# Mutating a minibinder against a bacterial acylphosphatase

The target is a bacterial acylphosphatase, a small enzyme that hydrolyzes acyl phosphates.

Target sequence: MNSRRRVHVFIAGRVQGVFFRATTRAVAQQLGLTGWVRNLPDGRVEIVAEGPADAVERLLHWTKSGPEGALVTRADVREEPYRGEFSTFRVRG

The site includes the loop from Gln16 to Phe19, the helix from Phe20 to Gln30, a second loop from Pro67 to Gly69, and the strand residues Arg14, Asn39 and Val91. The binder is a helical protein of 86 residues.

Starting design: MEPEEYQILFLAAFAGHGIMPKDKEKRKQLKELRIKKVKKKFSSKEQRREYYKFLKKLLKERRDDFDKNEIKQLEDIIEFLKKSLQ

The predicted pose of the binder on its target:
Amino acid sequence: MNSRRRVHVFIAGRVQGVFFRATTRAVAQQLGLTGWVRNLPDGRVEIVAEGPADAVERLLHWTKSGPEGALVTRADVREEPYRGEFSTFRVRG
Amino acid sequence: MEPEEYQILFLAAFAGHGIMPKDKEKRKQLKELRIKKVKKKFSSKEQRREYYKFLKKLLKERRDDFDKNEIKQLEDIIEFLKKSLQ
């Protein structure tokens, strides 16, 4: 059974200016996930992702390290009700 | 893995330490290290030509996906690739 999930993630550390958003989009697209990623003014990266539960888990595992130039110090993951509201995965800013 | 996703994942290998240092000498050193990595990864003209085309398209179509530090890193790589293809 491949249930649908929605997660809302806040990534802290040295995570801006290191292609975190672009690589997150690439990974999410590869996994068949929809949603978005953006830089926050406080230096964090924010992700919302929807899709099959196994794909969401693989994205979450990847975000623990991120791209090579990044240093992830904290990842706050919040489960949310699935909404099916996205058709693609994009960078929001 | 789609070729575009694979190529985007390689950008992280060239990023260095992320935040652009204020010291101009350190910025020059990071740029040189990044170019060395690109030269090692794309050792043939054909490889460099294909990556140059990819990066030019990426910046034309998806510039808003990158902050100014990331754009500068891409522009440095593009400049190197362009010169290497002459």

All structures and binding outcomes here come from computer prediction, not measurement. Mutations are always in the binder, and each mutant is built on and compared with the best design so far, initially the starting design.

## 1. L11A+N69R

Q: Is L11A+N69R a predicted gain or loss for binding?

A: Seemingly neither, so it is set aside. In the binder's helix 1, Leu11 rests against target Phe19, whereas the shorter alanine only grazes target Glu68. In helix 4, Asn69 skims target Gly17, while arginine lies against Gln16 and Gly17. The binder shifts, and its Glu5 and Ile8 lose contacts with the target helix. Gains and losses may cancel.

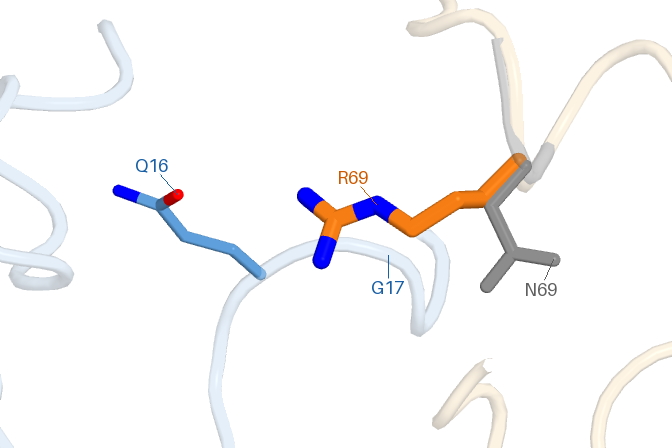
N69R beside target Gln16 and Gly17, with the old side chain in gray, the new one in orange and target residues in blue. These views use one predicted model apiece and draw its polar contacts as dashes; a bond that most other predictions lack is treated as absent in the text.

## 2. D67Y

Q: Would the D67Y mutant be expected to lose grip on the target?

A: Yes, its predicted grip loosens greatly. The binder's loop residue Asp67 hydrogen-bonds to the backbone of target Gly17. Tyrosine instead leans on Gln16 and Gly17 and bonds to target Asn39, while binder Gln73 loses its own bond to Gly17. The new contacts apparently cannot replace those backbone bonds.

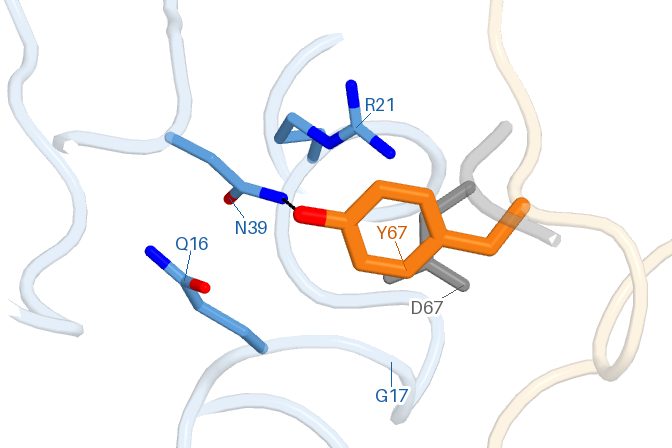
D67Y with target Gln16, Gly17, Arg21 and Asn39.

## 3. I8R+I19Y+F66D

Q: Does I8R+I19Y+F66D make a weaker binder in the model?

A: Yes, a far weaker one, with no reliable placement on the target. Binder Ile8 normally nestles against target Ala22, Thr23 and Ala26, and binder Phe66 against Phe19 and Ala22. The binder's loop residue Ile19 only brushes target Gln16. Putting charges at two hydrophobic contacts is a plausible cause, though no mutation is tested alone.

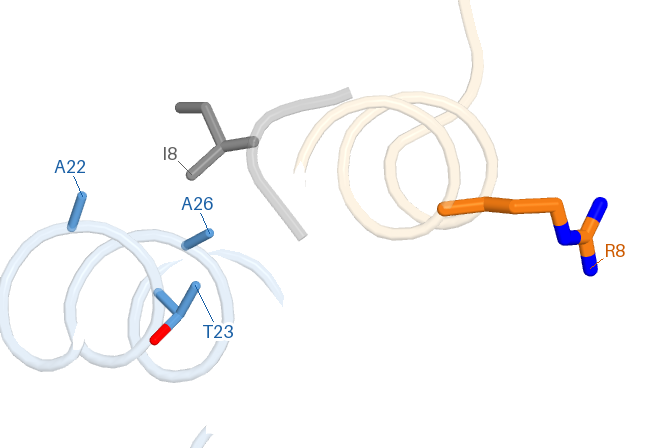
I8R, overlaid on the earlier design's pose, with target Ala22, Thr23 and Ala26.

## 4. R62D

Q: Would R62D likely compromise the binder's hold?

A: Unlikely; the predicted hold stays about the same, and the mutation is not kept. Arg62, in the binder's helix 3, lies against the like-charged target Arg25. Aspartate turns that pairing into a salt bridge. This looks favorable, and the contacts do not explain why no gain follows.

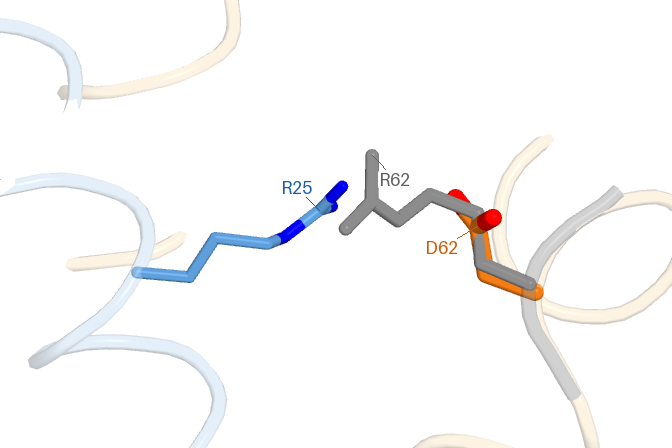
R62D with target Arg25.

## 5. E70P

Q: Is E70P a gain or a loss for computed binding?

A: Seemingly a large loss. Glu70, in the binder's helix 4, hydrogen-bonds to the backbone of target Val18 and Phe19 and forms a salt bridge with target Arg21. Proline still touches this loop but can make none of those bonds, and binder Gln73 lets go of Gly17 and Phe19. New contacts elsewhere do not compensate, suggesting that the carboxylate is an anchor.

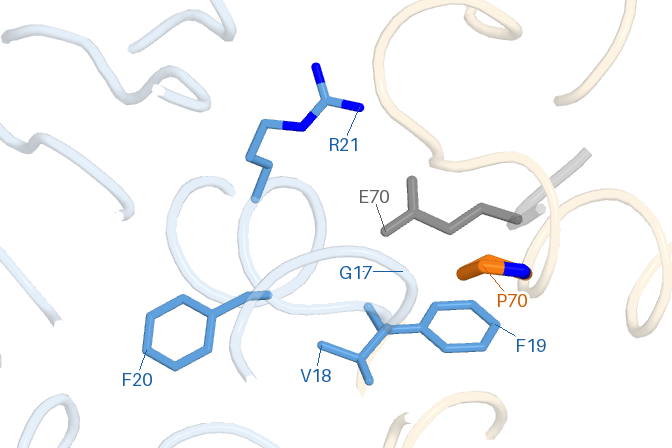
E70P with the target stretch from Gly17 to Arg21.

## 6. E70R

Q: Would E70R loosen the modelled grip?

A: Yes, drastically, and no dependable pose emerges. Arginine brings a positive charge to where binder Glu70 pairs with target Arg21, and it cannot accept hydrogen bonds from backbone NH groups. As with proline, losing the carboxylate probably matters, here with repulsion added.

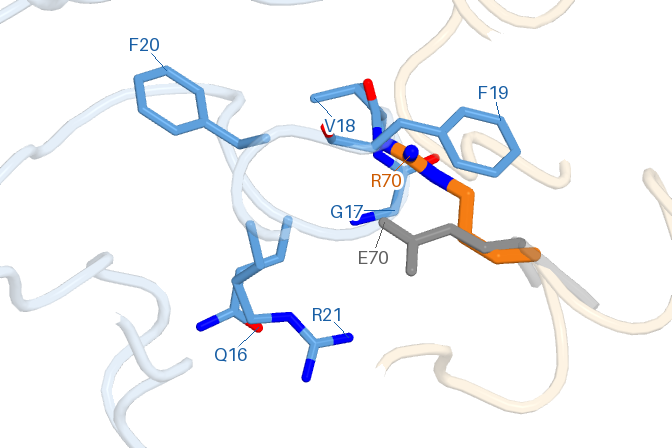
E70R, overlaid on the earlier design's pose, with target Gln16 through Arg21.

## 7. A12G+H17N

Q: Is A12G+H17N predicted to weaken binding?

A: No, to strengthen it, and this becomes the best design so far. Ala12, in the binder's helix 1, touches target Pro67; glycine instead makes a backbone-to-backbone hydrogen bond with target Gly69, perhaps because it can approach more closely. In the following binder loop, Asn17 retains the backbone hydrogen bond of His17 to target Arg14 and also rests against that residue. Either mutation could be responsible.

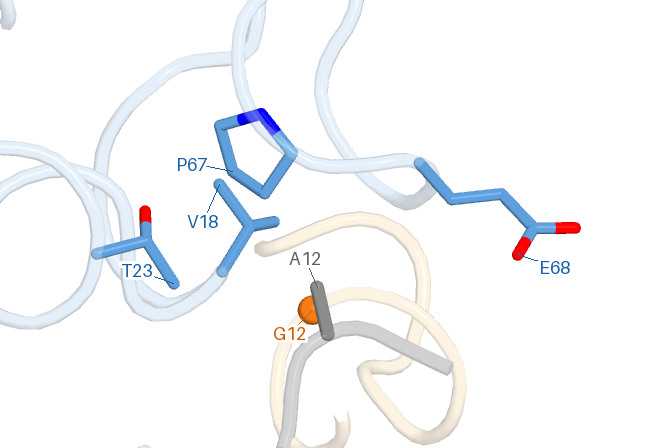
A12G with target Val18, Thr23, Pro67 and Glu68.

## 8. A15T+G16L+F66W

Q: Is A15T+G16L+F66W likely to compromise the hold?

A: Yes, severely, by prediction. The binder's loop residue Ala15 fits against target Val18 and Phe19; threonine keeps Val18 but trades Phe19 for Gly69. Binder Gly16 grazes that same Val18 and Gly69, while leucine finds no lasting contact. Trp66 keeps the partners of Phe66, and binder Glu5 loses target Gln30. Crowding is possible, since all three side chains grow.

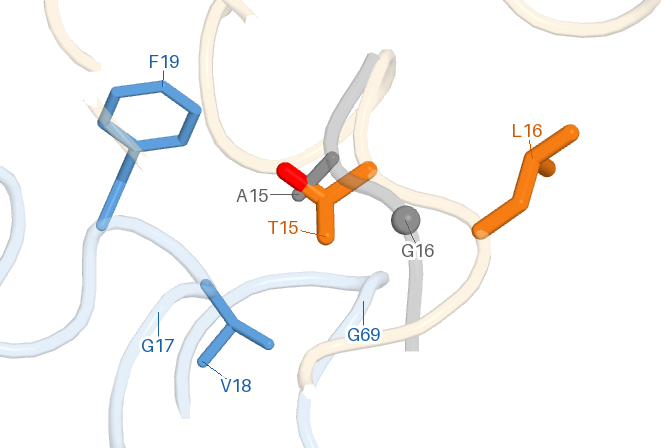
A15T and G16L with target Gly17, Val18, Phe19 and Gly69.

## 9. R62E

Q: Does the model treat R62E as a gain or a loss?

A: A loss, so it is dropped. Like aspartate earlier, glutamate replaces the binder's like-charge pairing with a salt bridge to target Arg25. However, binder Glu5 and Leu9 lose touch with target Ala26 and Thr23, which may outweigh it. Neither acid at this position improves predicted binding.

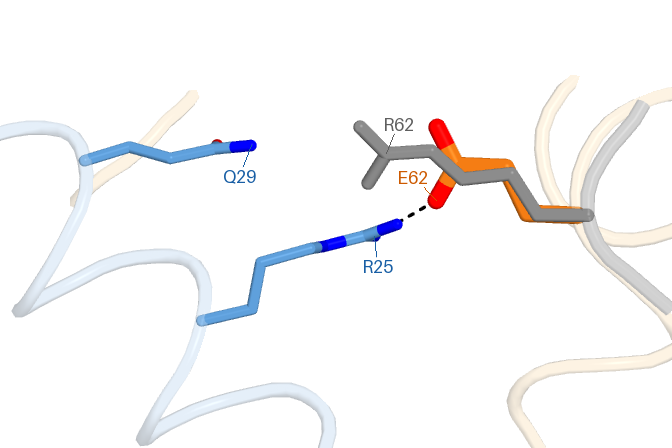
R62E with target Arg25 and Gln29.

## 10. G12D

Q: Would the G12D mutant be expected to lose grip?

A: Yes, its predicted grip loosens sharply. The backbone bond from binder Gly12 to target Gly69 disappears, and aspartate only skims target Glu68, another acid. Binder Glu5 and Ile8 also lose contacts along the target helix. There seems to be little room here for a larger, charged side chain.

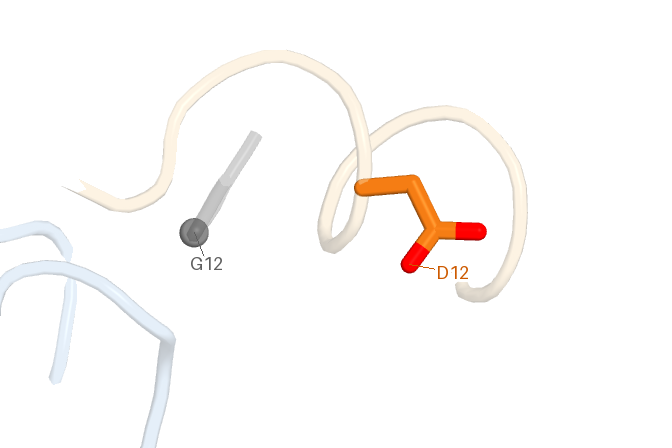
G12D, with the old binder overlaid on the new pose and no target residue near enough to draw.

## 11. E5D+D65A+L74F

Q: Does E5D+D65A+L74F give a weaker binder in the prediction?

A: Yes, much weaker, with no trustworthy pose. Binder Glu5 reaches target Ala26 and Gln30, Asp65 pairs with target Arg25 and touches Val91, and Leu74 meets target Phe19. The mutant shortens the first, removes the charge of the second and enlarges the third. Any of these could do the damage.

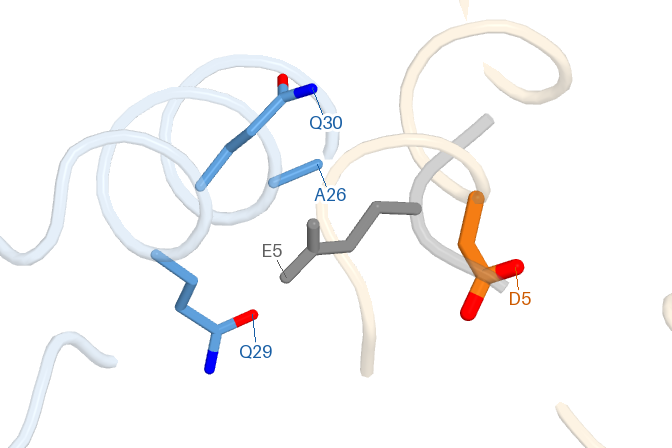
E5D, overlaid on the earlier design's pose, with target Ala26, Gln29 and Gln30.

## 12. A13R+D67K+E70F

Q: Would A13R+D67K+E70F likely compromise the hold?

A: Yes, the computed hold is far poorer, and the binder's placement is uncertain. Binder Ala13 only grazes target Glu68, but Asp67 and Glu70 both form salt bridges with target Arg21 in the best design so far and bond to the neighboring loop backbone. Lysine and phenylalanine remove both acids, a likely explanation given the earlier single mutants.

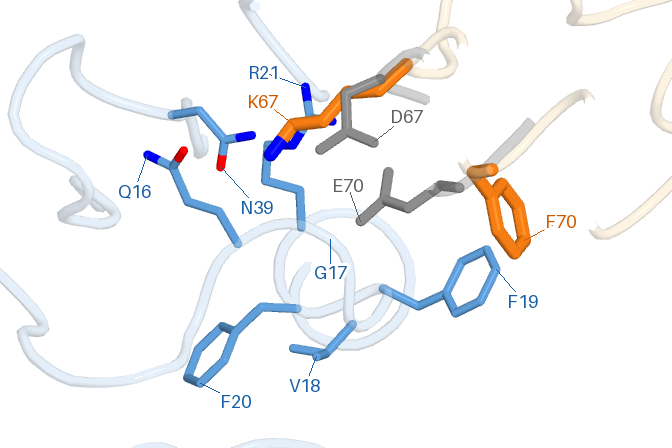
E70F and D67K, overlaid on the earlier design's pose, with target Gln16 through Arg21 and Asn39.

## 13. S43K+N69Y+L74I

Q: Is S43K+N69Y+L74I a predicted gain or loss?

A: Seemingly a gain, making it the best design so far. The binder's loop position 43 stays clear of the target. In helix 4, Tyr69 skims target Gly17 as asparagine does, and Ile74 takes over the hydrophobic contact of Leu74 with target Phe19. Binder Glu5 loses target Gln30. These contacts neither explain the gain nor single out a mutation.

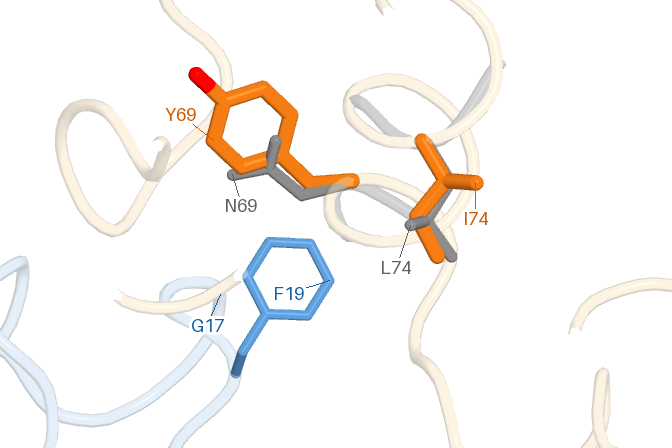
L74I and N69Y with target Gly17 and Phe19.

## 14. A15F+F66Y

Q: Would A15F+F66Y loosen the modelled grip?

A: Yes, greatly. Binder Ala15 sits against target Val18 and Phe19, but phenylalanine makes no stable contact. Binder Tyr66 still meets target Phe19 and Ala22, while Glu5 and Ile8 lose contacts with the target helix. Position 15 may be too tight for a ring, although the hydroxyl added at 66 could also be at fault.

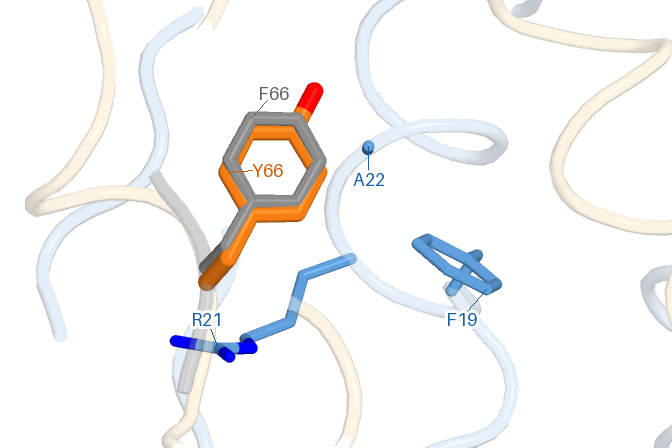
F66Y with target Phe19, Arg21 and Ala22.

## 15. M1Q+A13L+E70N

Q: Is M1Q+A13L+E70N predicted to weaken binding?

A: Yes, by a wide margin. Gln1 gives up the contact between binder Met1 and target Gln30, and Leu13 touches target Glu68 less than alanine does. Asn70 still hydrogen-bonds to the target backbone, at Gly17 and Phe19, but cannot form the salt bridge to Arg21. Binder Gln73 also loses its bond to Gly17. This fits a need for negative charge at 70, without isolating it.

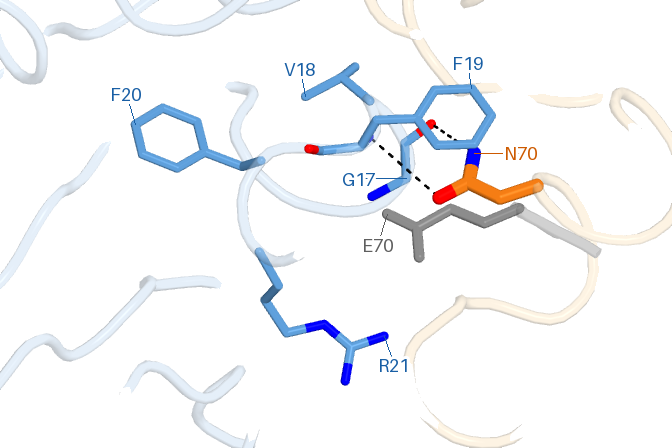
E70N with target Gly17 through Arg21.

## 16. I8S+L9E+Q73F

Q: Is I8S+L9E+Q73F likely to compromise the hold?

A: Yes, heavily, in the model. Of target Ala22, Thr23 and Ala26, all covered by binder Ile8, serine keeps only Thr23. Glu9 abandons the contact of Leu9 with that threonine. Phe73 still touches target Phe19 but lacks the amide that bonds Gln73 to the Gly17 backbone. The binder shifts, plausibly because both hydrophobic and polar supports weaken.

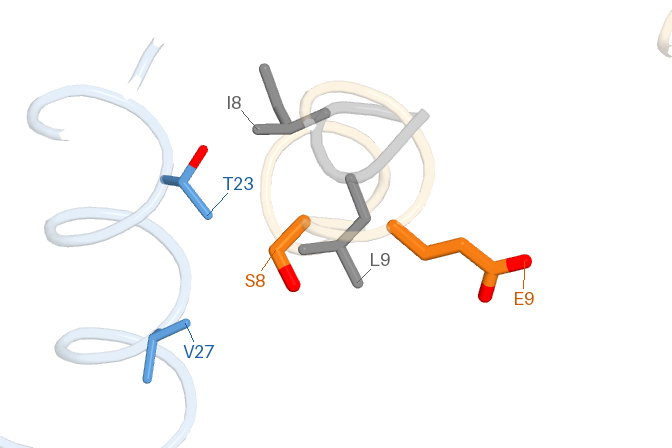
I8S and L9E, with the old binder overlaid on the new pose, beside target Thr23 and Val27.

## 17. L30E

Q: Is L30E a gain or a loss for computed binding?

A: Seemingly a gain, and it becomes the best design so far. Position 30, in the binder's helix 2, has no lasting target contact as either leucine or glutamate. Elsewhere, binder Tyr69 now settles against target Gly17. The effect is presumably indirect, perhaps through the binder's fold or charge.

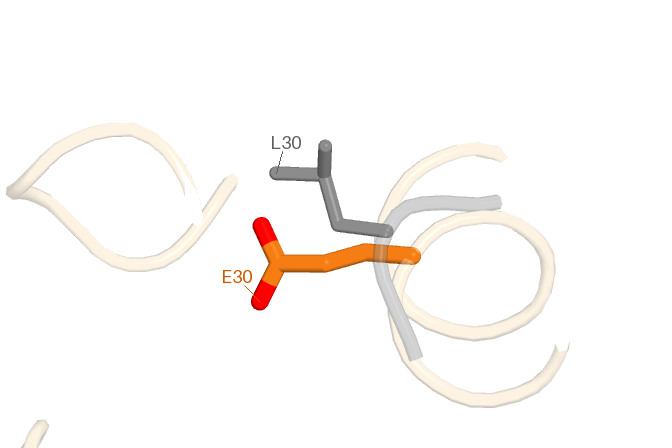
L30E, with no target residue near enough to draw.

## 18. I74V

Q: Would the I74V mutant be expected to lose grip?

A: No, its predicted grip is about the same, and isoleucine stays. Valine is one carbon smaller but still reaches target Phe19 from the binder's helix 4. This contact appears to tolerate modest variation among branched hydrophobic side chains.

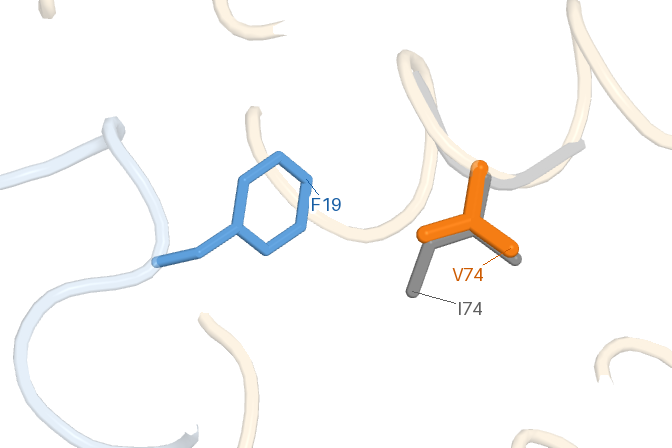
I74V with target Phe19.

## 19. I8L+D65F+D67E

Q: Does I8L+D65F+D67E make a weaker binder in the model?

A: Yes, far weaker. Binder Leu8 keeps target Ala22 but loses Thr23 and Ala26. Phe65 lies against target Ala22, Arg25 and Val91 without the salt bridge that Asp65 makes to Arg25. Glu67 bonds to target Asn39 and the Gly17 backbone, which Asp67 now only brushes, while binder Tyr69 loses Gly17. The losses seem to outweigh the additions, though the blame cannot be divided.

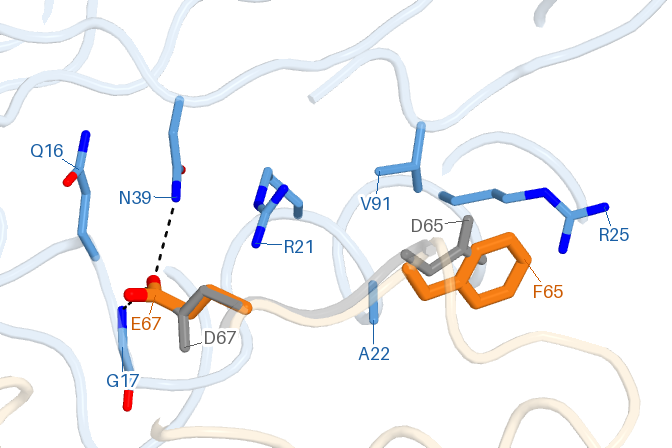
D65F and D67E with target Gln16, Gly17, Arg21, Ala22, Arg25, Asn39 and Val91.

## What the predictions favor

The best design overall is mutant 17, which carries A12G+H17N+L30E+S43K+N69Y+L74I. It is predicted to bind far better than the starting design, with a confidently modelled interface.

Final design: MEPEEYQILFLGAFAGNGIMPKDKEKRKQEKELRIKKVKKKFKSKEQRREYYKFLKKLLKERRDDFDKYEIKQIEDIIEFLKKSLQ

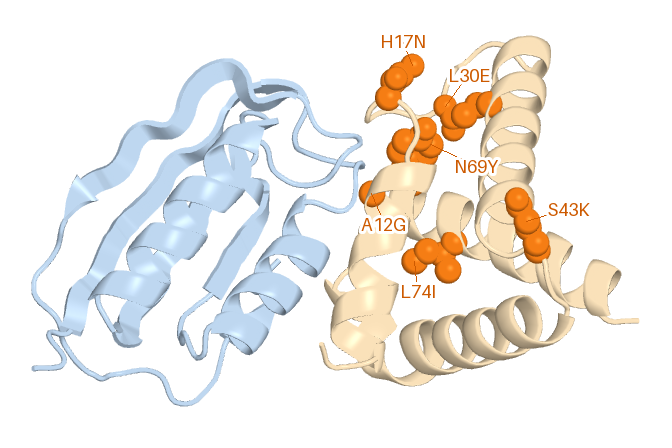
The final complex, with the target in pale blue, the binder in pale orange and side chains that differ from the start as orange spheres.

The predictions most clearly favor glutamate at binder position 70, bonding to the backbone of target Val18 and Phe19 and pairing with Arg21. Every mutant that replaces it fares far worse. Binder Gln73 adds a bond to the Gly17 backbone, Asp65 pairs with target Arg25, and aspartate is preferred to tyrosine at 67.

Hydrophobic side chains surround target Phe19: binder Leu11, Ala15, Phe66 and Ile74, where valine serves about equally well. Binder Ile8 and Leu9 cover the target helix, with Glu5 alongside, and Gly12 meets the backbone of target Gly69. Glutamate at binder position 30 helps from outside the interface.

The predictions argue against losing the acid at 70 or placing aspartate at 12, and show no benefit from an acid at 62. On the weaker evidence of combined mutations, they also disfavor polar residues at 8 and 9, larger ones at 15 and 16, and replacing Asp65, Phe66 or Gln73.